Mutations in a minibinder against a DUF4232 domain-containing protein

The target was a DUF4232 domain-containing protein from Actinomycetes.

Target sequence: MLRSTLRGTTATTAAMAATVATVTALGGAATASAAPQTPTCHVSGLRASLSDKGGHQNGMSHEGTVLALTNTSGRTCALRGYPGLQLEDTRHKAVDTITSWGSTYFVPDPGKRTLVLKPGGSAEAALAWAHADAPRMVQAGYLRVTPPASRDHLTIPFEKTVTNGQLSVTALAYGIDVS

Starting minibinder sequence: QNFLFYLAQAGEDEEAFRRLLNAFRRYYRRRRGEGDAELERLVEAFFQQFAQFFGEDSEDDFWAFLQ

A model of the two together, with the target as the first chain:
């Protein structure tokens, strides 16, 4: 599997026990369990939504909104990185989509951070697109959102005209400041 | 169709790589599920360059992008 061979992550915990002689109940079992402590949020435990928090983002033939991924799993889980995006037409057919990750027209990219979401907590990304006339205009009906580390997606309504089928998206953060 | 050639041609040009990556995504989505060793080779090559630009910890972003 390509995914497993491309990972360069080493989860090695080495404790040099020679330094402190204090009788502390730092059991080896606690040390052994420290490395992979918060599971990644599974797509089945997330809900996607769009919000015009802070007001509707609009200007110079650009439009934007805030994408939220909410932890509905009942367990604490983690998210880090950029969600994958795919436009659908009004009949749920995939249309060619161009994704630009980083800063949007309205919002500077906050950069990647590991977010720990308690039950009911949310991760947010800014999403933006143009609707100026161009040779390729996409009449979207829905948006597929693939959380980082997932191979499956969530689908939400997205009735927008999108120049060239191109969306920009920031990294996930605890909150997006649109002001 | 000559993705390895164009990938080498992009070199350190991040903007060119981003355009090529979006083209590859369209190709990947048409070809996934065919069990093709050449597609797997291309995915590996694109991830290696992706990691050069965006970090070794970017595998999860790469897979989400391709979907």

All structures and binding effects described here were inferred by computation, not observed in experiments.

Predicted binding strength for the E40R variant was far lower than for its parent, the starting design. Binder E40, on helix 3, had no lasting contact with the target, and the arginine variant could not be placed on the target reliably, so contacts did not explain the loss. Reversing a charge can disturb a helical bundle or its long-range attraction to a partner, and either may have happened here. The starting design remained the parent.

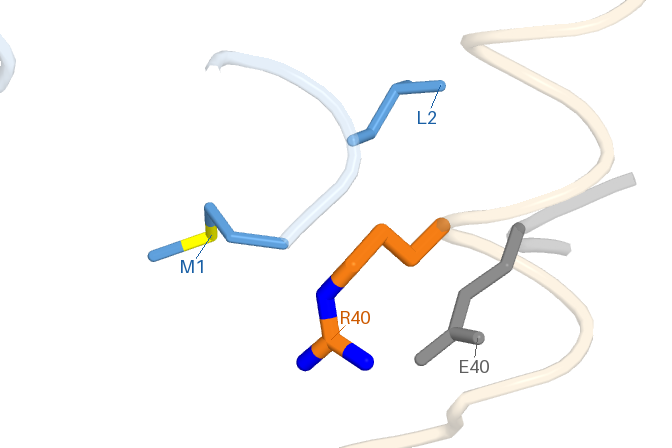
Binder mutation E40R, overlaid on the parent's pose near target M1 and L2, with the old side chain in gray, the new one in orange and target residues in blue. Dashes in these pictures mark polar contacts in a single prediction; the description keeps to bonds found in a majority of the models.

With E59D+F65Y applied, modelled binding was greatly reduced, and neither mutation was kept. Both sat on binder helix 4. Position 59 made no stable target contact in either form, while Y65 lay against target T99 and W101 as F65 had. Binder N22 lost its hydrogen bond to the target T99 backbone, although binder R25 gained one to the target T97 backbone and binder R26 formed a salt bridge with target D96. The tyrosine hydroxyl may have been costly to bury, but its effect could not be separated from that of E59D.

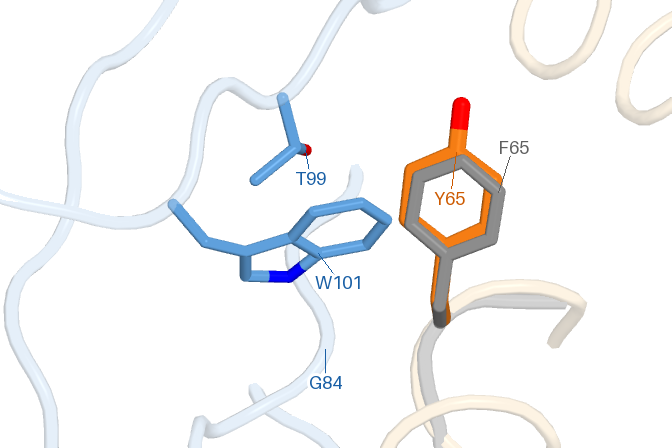
Binder mutation F65Y with target G84, T99 and W101.

F65W was tried next, and binding dropped sharply according to the model, leaving the parent unchanged. Tryptophan touched the same target residues as phenylalanine, T99 and W101, so the contacts offered no explanation. One possibility is that the larger indole fitted poorly in a space suited to a phenyl ring.

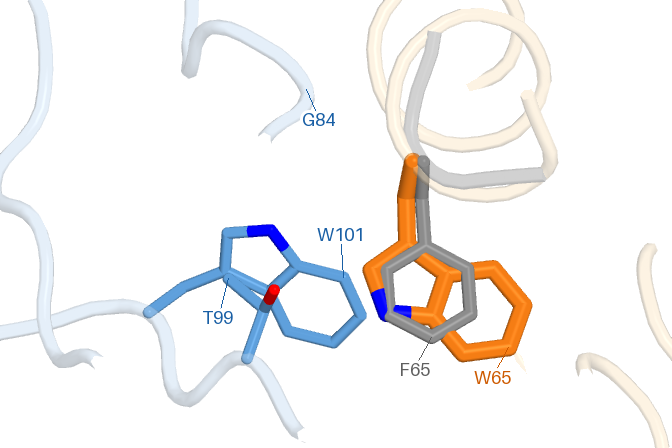
Binder mutation F65W beside target G84, T99 and W101.

Against the target, the F65N variant was predicted to perform far worse than the parent and was discarded. The small, polar asparagine still reached target W101 but no longer T99. Binder L21 also came away from W101, binder N22 left target I98, and the hydrogen bond from binder R18 moved from the target backbone at W101 to T99. Taken with the tyrosine and tryptophan variants, this suggested that position 65 needed both the size and the nonpolar character of phenylalanine.

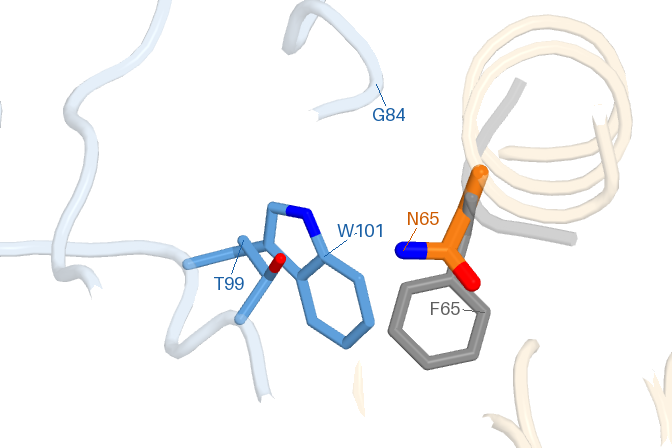
Binder mutation F65N with target G84, T99 and W101.

Computed binding strength for the N22T variant fell far below that of the parent, so N22 was retained. From binder helix 2, the asparagine had rested on target I98 and hydrogen-bonded to the T99 backbone. Threonine instead met target D96 and the T97 backbone. Binder R18 lost its hydrogen bond to target W101, and binder L21 its packing there. The shorter, branched side chain apparently favored a different alignment along the target strand, and new contacts elsewhere did not compensate.

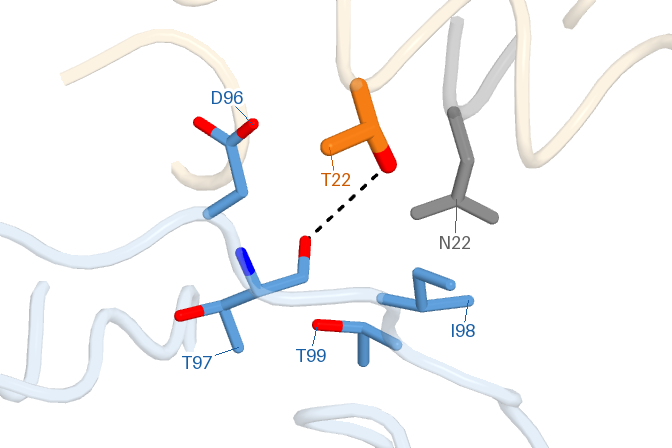
Binder mutation N22T alongside target D96, T97, I98 and T99.

With R18Q+R29L applied, predicted binding was roughly maintained, and the parent stayed as it was. Both positions were on binder helix 2. Q18 preserved the hydrogen bond to the target W101 backbone but lacked arginine's packing against that residue. L29 gave up a hydrogen bond to target Q86, yet also removed a positive charge from beside target R144. The mutations could each have been neutral, or their effects could have cancelled.

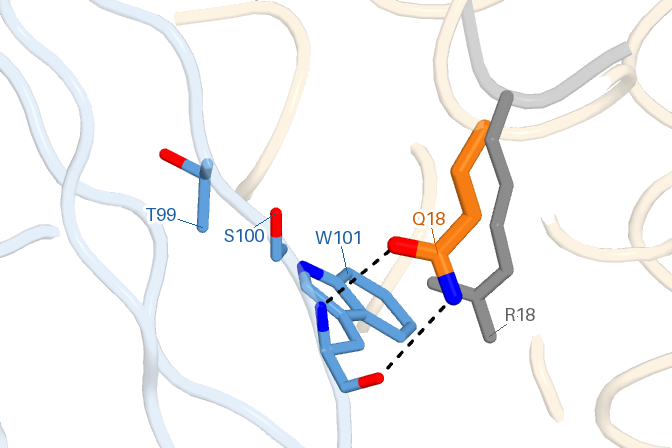
Binder mutation R18Q, from R18Q+R29L, with target T99, S100 and W101.

When R29L was tried alone, binding rose according to the model, and this variant became the parent. Leucine only grazed target Q86, where arginine had both packed and hydrogen-bonded, and the backbone hydrogen bond between binder D60 and target A149 disappeared. However, the charge at position 29 was gone, and binder R32 no longer sat near target R144 either. Relief of this repulsion probably outweighed the lost contacts. The result also implied that R18Q had offset the benefit in the preceding variant.

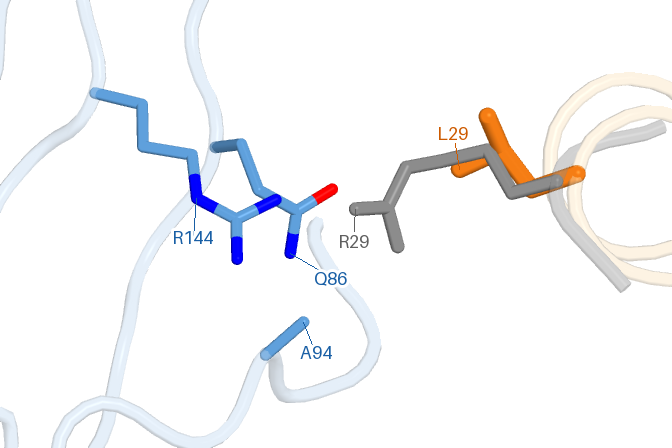
Binder mutation R29L with target Q86, A94 and R144.

The R18Q+F50V variant was predicted to perform far worse than the new parent and was dropped. Binder Q18 lay against target S100 instead of engaging W101. On binder helix 3, F50 had also pressed against W101, whereas the smaller valine made no persistent target contact, and the binder shifted position. Stripping packing partners from this tryptophan was a likely cause, although F50V was not tested alone.

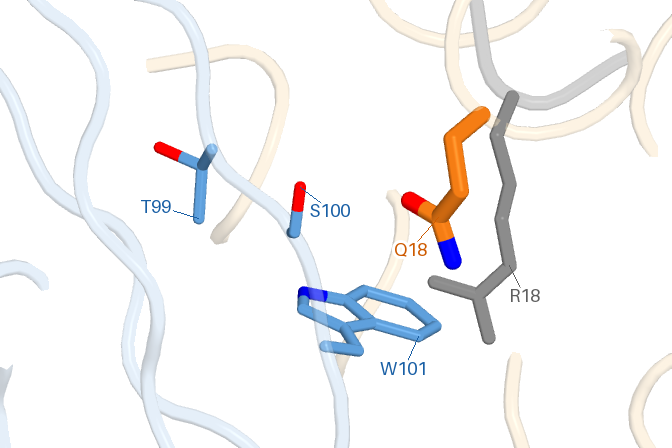
Binder mutation R18Q, from R18Q+F50V, near target T99, S100 and W101.

Modelled binding strength for the Y28H variant seemed level with the parent, and the mutation was not adopted. Neither ring at this position on binder helix 2 engaged the target consistently. The backbone hydrogen bond from binder D60 to target A149 returned, with no evident benefit.

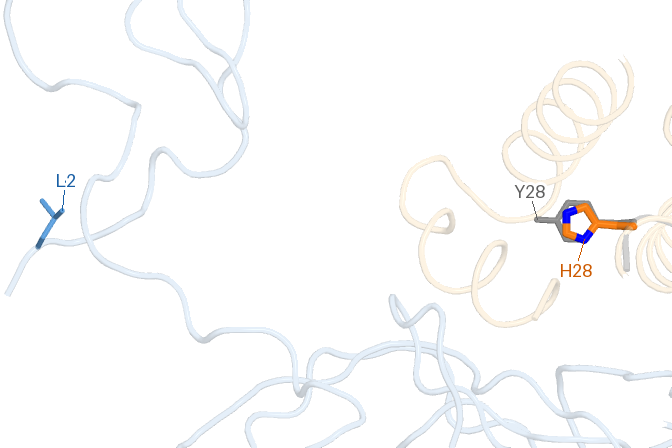
Binder mutation Y28H with target L2.

With D57G+S58L applied, binding was expected to be much weaker, so the parent was kept. Binder D57, in the loop before helix 4, had formed salt bridges with target R80 and K112, while glycine scarcely reached K112. At the start of that helix, L58 packed against K112 more fully than serine had. The binder moved, and its R18 and L21 lost their hold on target W101. Lost charge pairing and a more flexible loop were plausible causes, though the leucine may have contributed.

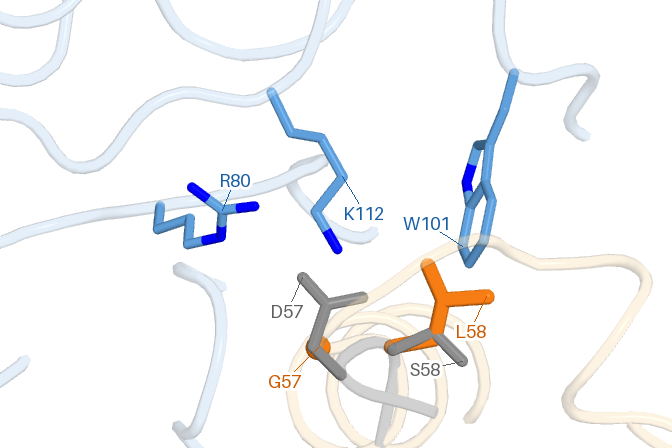
Binder mutations D57G+S58L with target R80, W101 and K112.

Y6R+W63I was tried, and computed binding rose, so both mutations joined R29L in the parent. Position 6, on binder helix 1, had no regular target contact before or after. On helix 4, W63 had touched target L6 and R151, and isoleucine kept only the R151 contact. The binder repositioned, and its D60 regained the backbone hydrogen bond to target A149. The smaller side chain may have let helix 4 settle better, or R6 may have acted indirectly, but neither mutation was isolated.

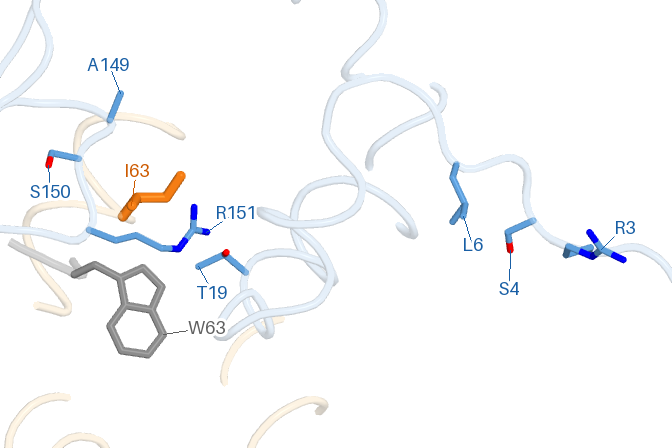
Binder mutation W63I with target R3, S4, L6, T19, A149, S150 and R151.

Against the target, the single R18Q variant performed worse than this parent in the prediction and was set aside. Glutamine kept the hydrogen bond to the target W101 backbone but lost the packing. Binder R25 also lost its hydrogen bond to the target L85 backbone, and binder F65 its contact with target T99. Arginine can lay its long chain and flat guanidinium group against a tryptophan, and the shorter glutamine apparently could not replace that role.

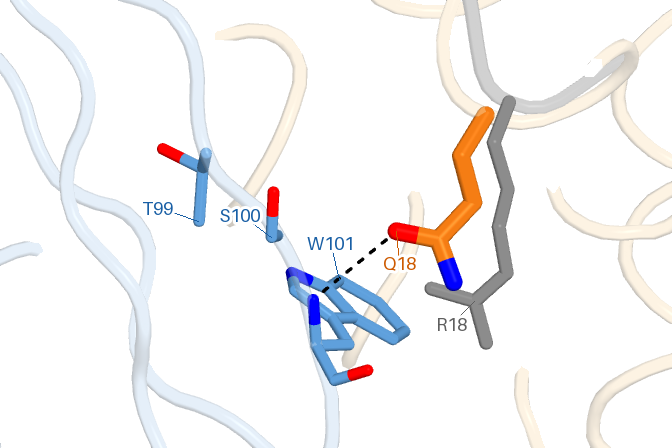
Binder mutation R18Q with target T99, S100 and W101.

Predicted binding strength for the R19A variant was about equal to that of the parent, which was retained. Although next to R18 on binder helix 2, position 19 had no sustained target contact as arginine or alanine, a reminder that neighbors in a helix point in different directions. The binder shifted, bringing its F47 onto target L2 and its E59 onto target R3, without a clear advantage.

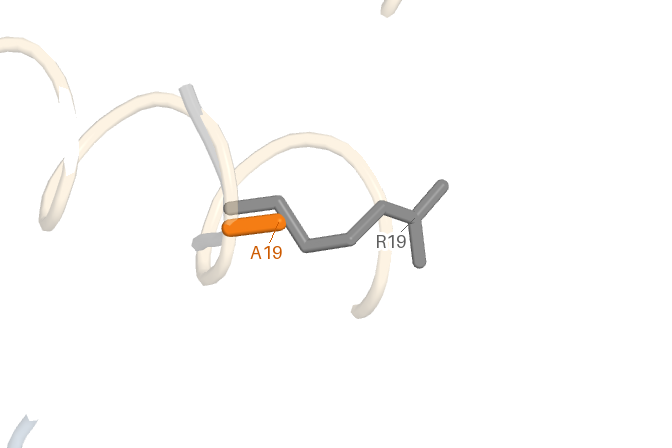
Binder mutation R19A, with no target residue near enough to be drawn.

With R18Q+Q49R applied, modelled binding was reduced, and the pair was not carried forward. Position 49, on binder helix 3, made no settled target contact in either form. Q18 again kept its hydrogen bond to target W101 without the packing, and in a shifted pose binder L21, R25 and F65 lost contacts with target W101, L85 and T99, respectively. The resemblance to R18Q alone suggested that the same defect persisted.

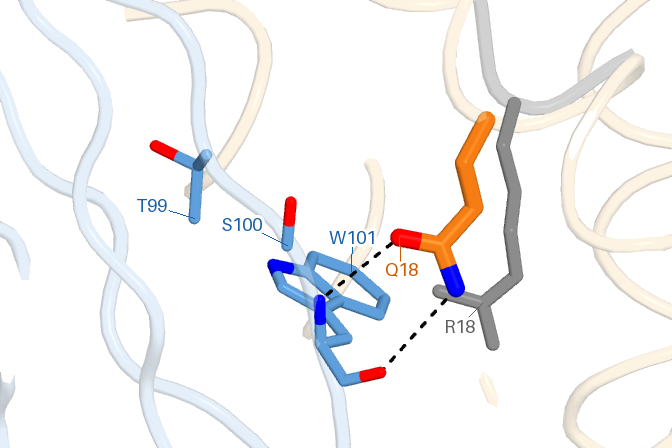
Binder mutation R18Q, from R18Q+Q49R, beside target T99, S100 and W101.

R18Q+R31H was tried, and binding dropped according to the model, so the parent stood. Position 31, on binder helix 2, held no stable contact with the target as either residue. The pose changed, Q18 retained only its hydrogen bond to the target W101 backbone, and binder R25 and F65 again parted from target L85 and T99. R18Q was probably sufficient to account for the decline.

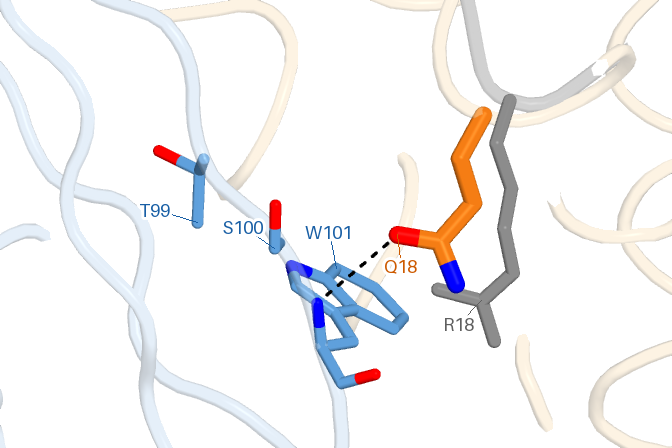
Binder mutation R18Q, from R18Q+R31H, with target T99, S100 and W101.

The best design overall carried Y6R+R29L+W63I. It was predicted to bind better than the starting design, and its interface was modelled with confidence.

Final minibinder sequence: QNFLFRLAQAGEDEEAFRRLLNAFRRYYLRRRGEGDAELERLVEAFFQQFAQFFGEDSEDDFIAFLQ

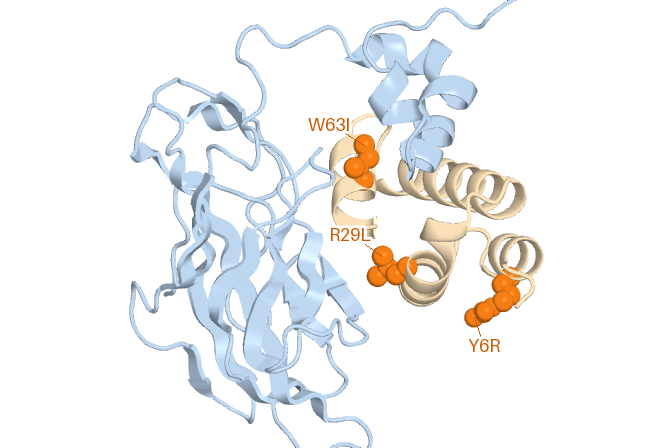
The whole final complex, with the target in pale blue, the binder in pale orange and the side chains changed by Y6R+R29L+W63I as orange spheres.

The predictions favored a binder that surrounded target W101 with R18, L21, F50, F54 and F65. Position 18 did best as arginine, which supplied packing as well as a hydrogen bond, and position 65 as phenylalanine. Along the target strands, binder N22 was preferred to threonine and bonded to the T99 backbone, while binder R25 bonded to L85 and Q86. The acidic binder residues D57 and D61 paired with the basic patch formed by target R80 and K112, and binder D60, I63, A64 and Q67 covered the target stretch from T146 to R151. Several of these positions were never mutated, so their roles rested on modelled contacts alone.

The predictions also favored uncharged leucine at binder position 29, near target R144, and isoleucine at 63 together with arginine at 6. They argued against placing positive charge beside target R144, thinning the packing around target W101, making binder position 65 larger or more polar, replacing binder D57 and S58 with glycine and leucine, and reversing the charge of binder E40.